# Mutating a minibinder against a nitrite reductase small subunit

Target, the small subunit of assimilatory nitrite reductase [NAD(P)H] from Planctomycetia: MGEWRYLCRVDEVPEGRGRTVDAAGARLAVVRDGEIVAVFFDRCPHAGGSLGSGWIEEGELLCPLHRWRFRLRDGRCTTMPGSSANLVESRVEGGEVWGRIGEG

Starting design, a 92-residue minibinder: NRLRERLKELLEDFEELKRKLAKGPEEIDFDEAREVFKELAEVYEAAGYEGMDKDGFFELFARYIKKGKEKTAMNMLDAFIDFIAELIKKNQ

The two are predicted to dock like this:
Amino acid sequence: MGEWRYLCRVDEVPEGRGRTVDAAGARLAVVRDGEIVAVFFDRCPHAGGSLGSGWIEEGELLCPLHRWRFRLRDGRCTTMPGSSANLVESRVEGGEVWGRIGEG
Amino acid sequence: NRLRERLKELLEDFEELKRKLAKGPEEIDFDEAREVFKELAEVYEAAGYEGMDKDGFFELFARYIKKGKEKTAMNMLDAFIDFIAELIKKNQ
Repeated sequence: MGEWRYLCRVDEVPEGRGRTVDAAGARLAVVRDGEIVAVFFDRCPHAGGSLGSGWIEEGELLCPLHRWRFRLRDGRCTTMPGSSANLVESRVEGGEVWGRIGEG
Repeated sequence: NRLRERLKELLEDFEELKRKLAKGPEEIDFDEAREVFKELAEVYEAAGYEGMDKDGFFELFARYIKKGKEKTAMNMLDAFIDFIAELIKKNQ
């Protein structure tokens, strides 16, 4: 069971893009698409590109190395079916993004 | 330092593309943009990333412009500007 950790403020995440955050020994990608905020472990499953350095198109996050695409809702890769980005349970409270990290 | 100098030149090229796009999509010269994205892929390979699709970023950017997705195109440019800026810091 992971613990809730403060990651960043929503307004620190550029609209239609993301940023990287280090928390609890993990590097995370926090991304924002309108009202949707999603959190992933930062490492792209393909070749280790930074998901937090990507951009969003139509509800999908694009990795900046090889343009693999991941749905914000569930992390599933639409470029290579059967692969997924590692979605982190997250919530927004009072303009703050929190993530549940640490597999207990 | 040679990688750092290439990164600085690339950053300037991306910022120029951003300035042109901000004036309007008709200001984008696709031949020029293609060369900028090609250099991006080459710099990534010089930095140790493998399997780069040298034409793929340009083709996607061009598609955004042609389909009127200017905000998405701008977000793409901003993402690379930020990434390149971070690589410059790492290669002091």

The site centered on the target's strand residue Trp55 and the nearby stretch of Pro64, Leu65, His66 and Arg67, with Arg17, Glu57 and Glu58 around them. The binder met it mainly with helices 3 and 4 and the loop before helix 3.

All structures and binding changes here were computed by a prediction model, not measured. Each mutant was made from, and compared with, the best design up to that point, which I call the working design.

## Around the target's Trp55 and Pro64 to Arg67

The binder was first altered by F57N, in helix 3, where Phe57 had rested against the target's Trp55, Pro64, Leu65 and Arg67. Its predicted grip was thereby tightened. Asn57 hydrogen-bonded to the target's Arg67 and Pro64 backbone, and binder Leu60 came against Arg67. A small amide probably suited these polar groups better than a ring that could not hydrogen-bond to them. F57N entered the working design.

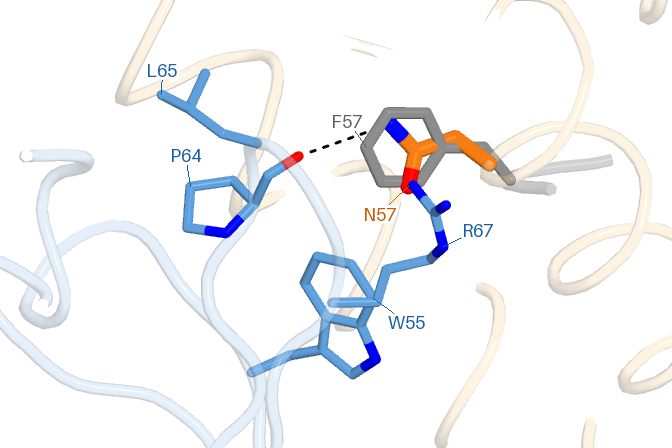
F57N beside target Trp55, Pro64, Leu65 and Arg67, with the old side chain gray, the new one orange and target residues blue. These views use one predicted model apiece and draw its polar contacts as dashes; the text goes by what most predictions agree on, which may be fewer bonds.

M76K changed a helix 4 methionine that lay against the target's Trp55. With it, the binder was predicted to hold the target far less firmly. No reliable bound structure emerged, but burying a charge at a hydrophobic contact is a likely cause.

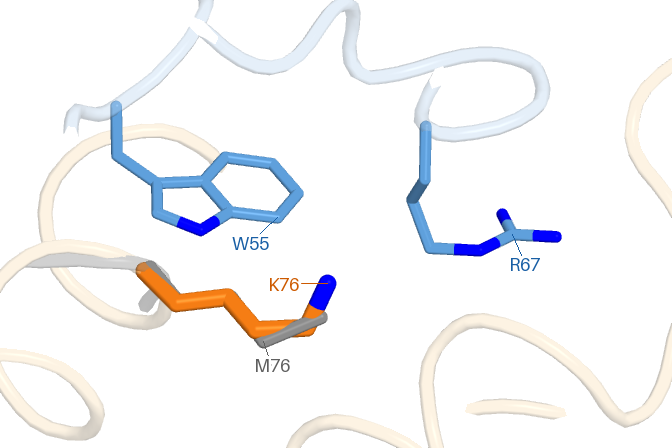
M76K with target Trp55 and Arg67.

Modeled next was M76V, at the same contact with the target's Trp55, and it appeared to leave binding about unchanged. Val76 still touched the tryptophan, now joined by binder Leu60, so a shorter hydrophobic side chain seemed sufficient. Met76 stayed.

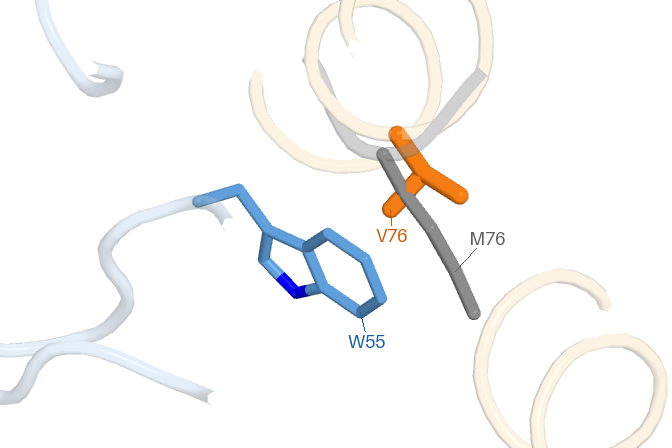
M76V with target Trp55.

M52V replaced a loop methionine that leaned on the target's Leu65. Predicted affinity, with the working design as reference, was maintained. Val52 lay against the target's His66 instead. The hydrogen bond to the target's Pro64 backbone passed from binder Asn57 to Tyr44, and Leu60 left Arg67. These trades may have canceled out, and the mutation was not kept.

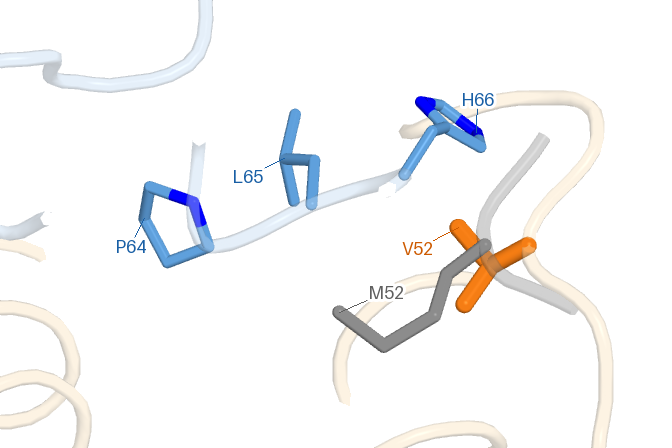
M52V with target Pro64, Leu65 and His66.

## Helix 4, the loop and the target's arginines

A79L+D82N+E86I altered three positions in helix 4. Ala79 had sat against the target's Gly54 and Trp55, while Asp82 and Glu86 formed salt bridges with its Arg17 and Arg27. The computed grip was greatly loosened, and the complex could not be modeled with confidence. Leucine may have crowded the alanine's space, and both acids were gone, but the effects could not be separated.

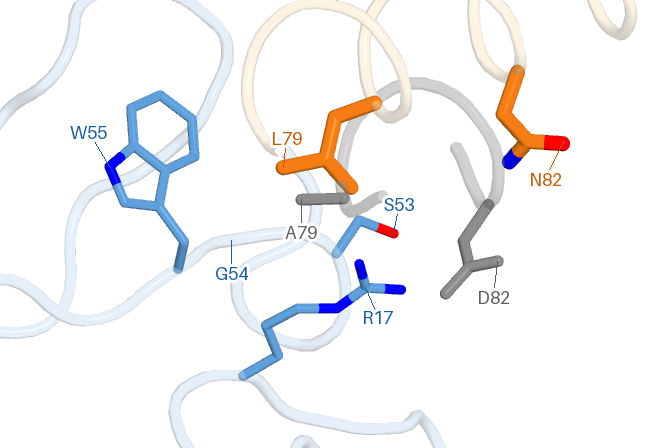
A79L and D82N with target Arg17, Ser53, Gly54 and Trp55.

N57S+N75H+F83Y came next. Asn57 had bonded to the target's Pro64 and Arg67, Asn75 had touched its Arg17, and Phe83 had covered its Ser50, Ser53, Pro64 and Leu65. In the prediction, this mutant held the target less firmly. Ser57 bonded only to Arg67, His75 touched Gly16 as well as Arg17, and Tyr83 lost Ser50. Either lost contact might have mattered, and new backbone hydrogen bonds from binder Asp53 and Gly56 evidently did not compensate.

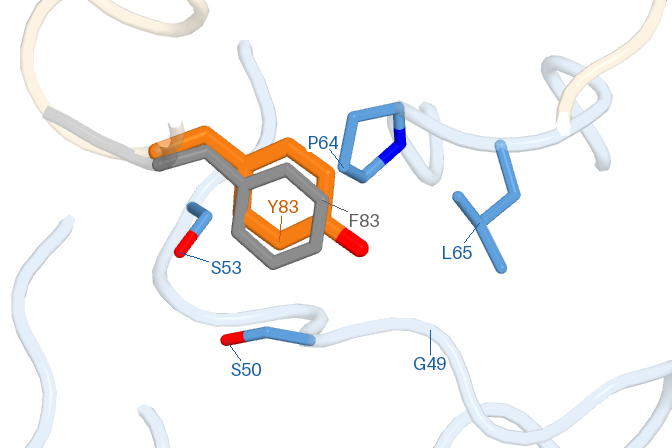
F83Y with target Gly49, Ser50, Ser53, Pro64 and Leu65.

In G51Y+E86Y+K90E, the mutations replaced a loop glycine whose backbone bonded to the target's His66, the glutamate paired with its Arg27, and a lysine close to that same positive charge. Modeled binding appeared unaffected. Tyr51 only grazed the target's His46 and His66, Tyr86 lay against Arg27, and Glu90 hardly reached it. Relief of charge repulsion may have offset the lost bonds, which included that of binder Asn57 to Pro64. None of the three was carried forward.

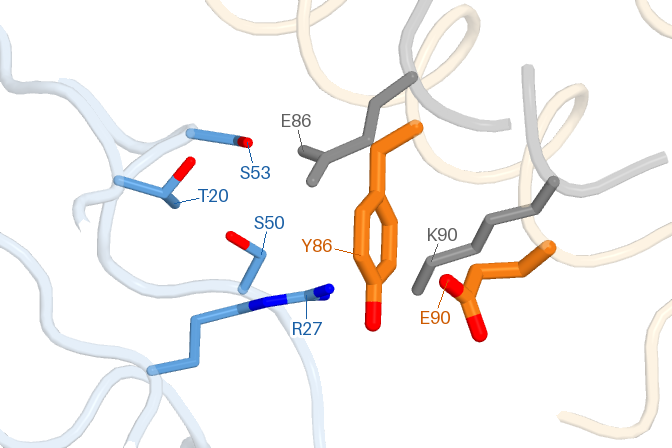
E86Y and K90E with target Thr20, Arg27, Ser50 and Ser53.

M52Q returned to the loop methionine on the target's Leu65. Predicted affinity increased. Gln52 hydrogen-bonded to the target's His66, while binder Gly51 gave up its bond there. As with valine, binder Tyr44 took over the Pro64 bond and Leu60 drew away from Arg67. Since those shifts had brought no gain with valine, the glutamine's own hydrogen bond was the likelier explanation. M52Q joined F57N in the working design.

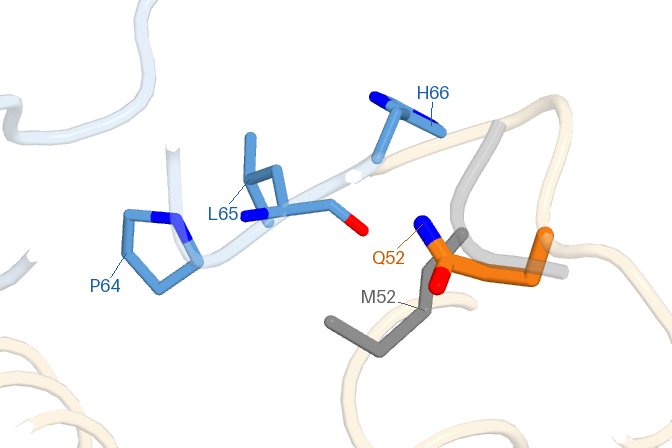
M52Q with target Pro64, Leu65 and His66.

The binder was then altered by Q52V+A79S+F83A, changing the glutamine bonded to the target's His66, the alanine against its Gly54 and Trp55, and the ring spanning its two serines, Pro64 and Leu65. The predicted grip was much looser. Val52 and Ala83 made only glancing contacts, and Ser79 bonded to the Gly54 backbone. Valine gave back the earlier gain at position 52, and losing the broad phenylalanine surface plausibly added to the cost, though this was not tested alone.

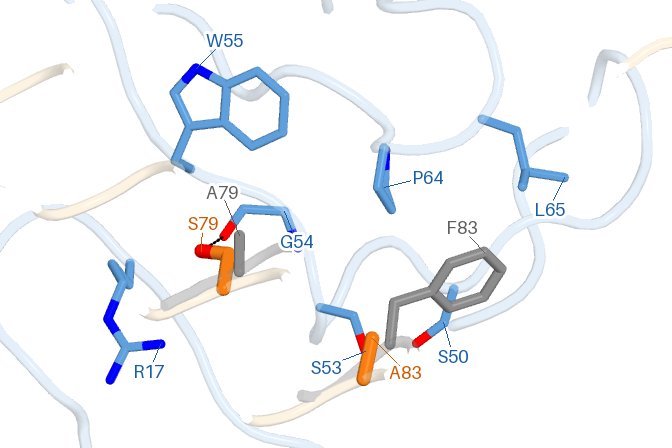
A79S and F83A with target Arg17, Ser50, Ser53, Gly54, Trp55, Pro64 and Leu65.

E86R reversed the charge of the helix 4 glutamate paired with the target's Arg27. With it, the modeled binder held the target less firmly. Arg86 hydrogen-bonded to the target's Ser50 and Ser53, but the salt bridge disappeared, as did binder Tyr44's bond to Pro64. A positive charge was probably unwelcome so near Arg27.

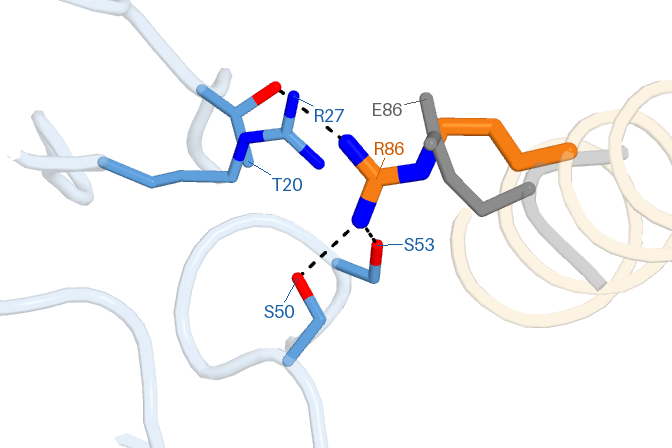
E86R with target Thr20, Arg27, Ser50 and Ser53.

## Helix 3 and the surrounding positions

L60T changed a helix 3 leucine that only brushed the target's Trp55, Leu62 and Arg67. It appeared to leave predicted binding much as it was. Thr60 settled against Arg67, and binder Tyr64 against Trp55. The leucine had apparently been contributing little, but with nothing gained it was retained.

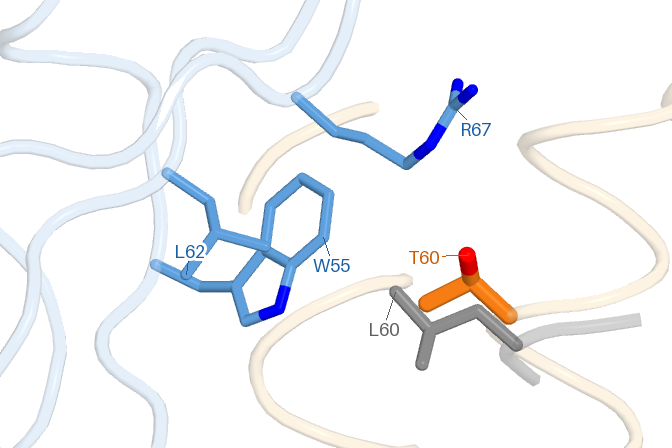
L60T with target Trp55, Leu62 and Arg67.

M76Y put an aromatic ring in place of the methionine on the target's Trp55. Computed affinity decreased sharply, and no dependable binding mode was found. Taken with the valine and lysine mutants, this suggested a snug, nonpolar space with little room for a bulky ring or a polar tip.

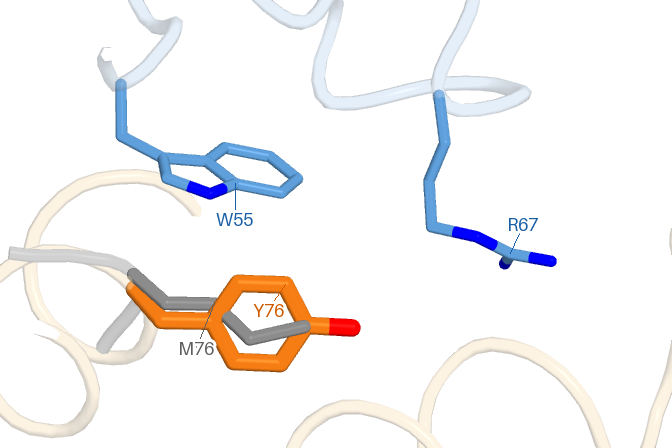
M76Y with target Trp55 and Arg67.

Q52N+N57Q+K69Y altered the binder's hydrogen-bonding partners for the target's His66 and Arg67, along with a loop lysine that formed salt bridges to its Glu57 and Glu58. The predicted grip was severely loosened. The shorter Asn52 scarcely reached His66, and Tyr69 made no lasting contact. Gln57 kept the Arg67 bond and added bonds to the Pro64 and Leu65 backbone, so extra hydrogen bonds at one position did not guarantee a better interface. The lost salt bridges and His66 bond were both plausible causes.

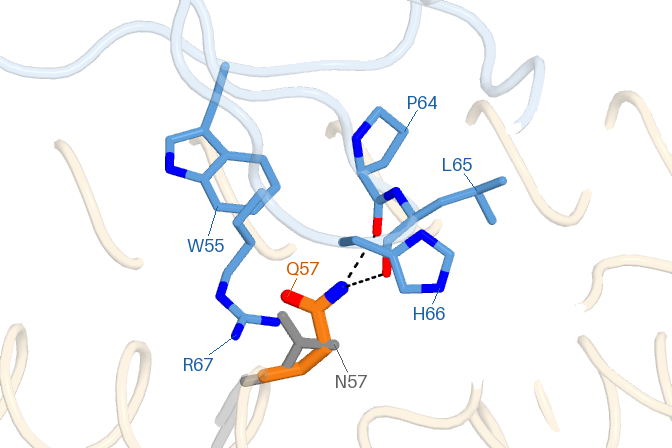
N57Q with target Trp55, Pro64, Leu65, His66 and Arg67.

E12K reversed a charge in helix 1, at a residue with no persistent target contact. The binder was expected to hold the target about as firmly as before. Lys12 also stayed clear, which likely explained the result, although binder Gln52 picked up a bond to the target's Leu65 backbone. The mutation was left out.

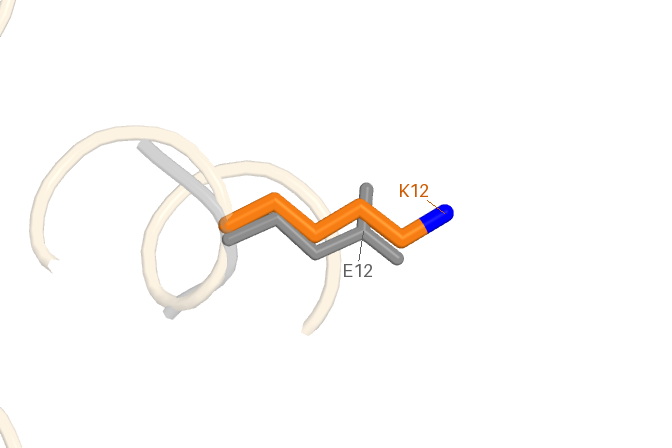
E12K, with no target residue close enough to draw.

Modeled next was G56W, at a helix 3 glycine in slight contact with the target's Arg67, and it appeared to impair binding greatly. Trp56 lay against the arginine, and binder Gln52 again bonded to the Leu65 backbone, but binder Asp53 lost its salt bridge to Arg67. The large ring probably disrupted that pairing.

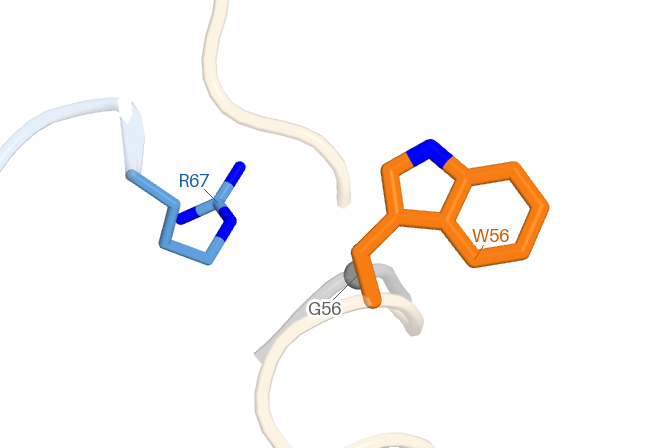
G56W with target Arg67.

## Across the loop and helices

Q52K+N57H+A79P replaced the two amides bonded to the target's His66 and Arg67, plus the alanine against its Gly54 and Trp55. Predicted affinity fell steeply, leaving no trustworthy complex to inspect. Proline may have distorted helix 4, and lysine and histidine may have been poor substitutes for the amides, but no single cause could be assigned.

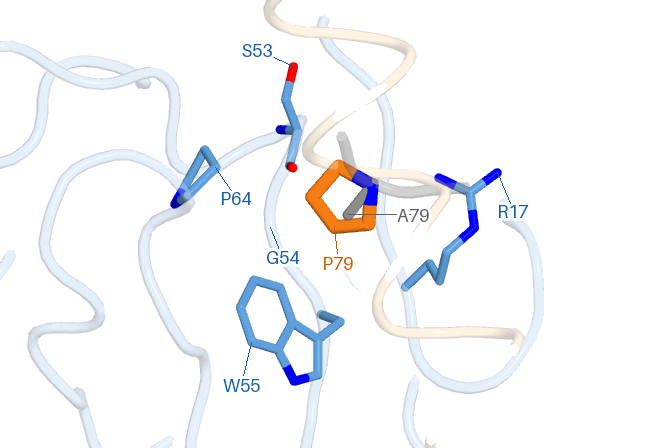
A79P, laid onto the earlier design's pose, with target Arg17, Ser53, Gly54, Trp55 and Pro64.

The binder was also altered by K20D+D78E+E86Y. Lys20 in helix 1 had no regular target contact, while in helix 4 Asp78 touched the target's Arg17 and Glu86 paired with its Arg27. The predicted grip was tightened. Glu78 added a salt bridge and a backbone hydrogen bond with Arg17, probably thanks to its longer reach. Tyr86 lay against the target's Arg27 and Ser50, binder Phe83 extended to Gly49, and Asp20 remained out of contact. E86Y had also appeared in a neutral combination, and none of these mutations was tested alone, so the credit belonged to the set. All three were kept.

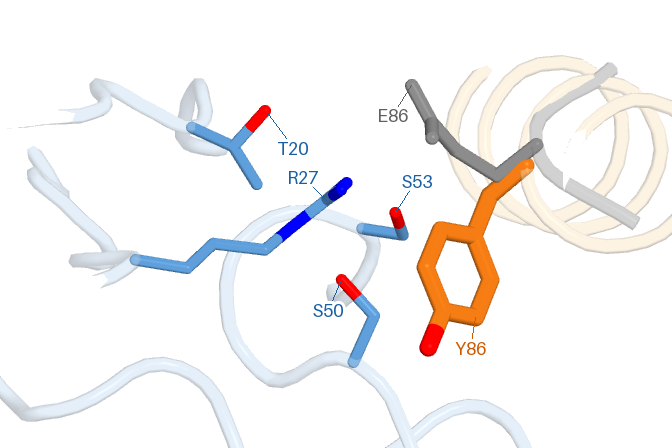
E86Y with target Thr20, Arg27, Ser50 and Ser53.

## The complete interface

The best design overall carried K20D+M52Q+F57N+D78E+E86Y. It was predicted to bind far better than the starting design, with a confidently modeled interface.

Final sequence: NRLRERLKELLEDFEELKRDLAKGPEEIDFDEAREVFKELAEVYEAAGYEGQDKDGNFELFARYIKKGKEKTAMNMLEAFIDFIAYLIKKNQ

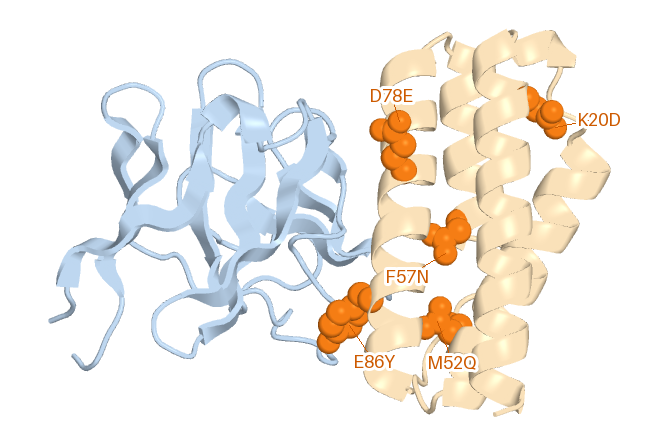
The final complex, with the target pale blue, the binder pale orange and side chains that differ from the start as orange spheres.

For this target, the predictions favored a hydrophobic center bordered by well-placed polar groups. Binder Met76, Ala79 and Phe80 covered the target's Trp55, while Phe83, Tyr44 and Tyr49 met its Leu65. Position 76 accepted methionine or valine, but neither lysine nor tyrosine. Every mutant that changed Ala79 or Phe83 fared worse, though always in combination with other mutations.

The clearest predicted gains came from two binder amides, Gln52 facing the target's His66 and Asn57 facing its Arg67. Around them, the best design paired Asp53 with the target's Arg67, Glu78 and Asp82 with its Arg17, and Lys69 with its Glu58, while Tyr64 hydrogen-bonded to its Trp55 and Glu57. Opposite the target's Arg27, the predictions allowed glutamate or tyrosine at position 86. They argued against arginine there, and against a bulky ring at position 56, beside the Arg67 salt bridge.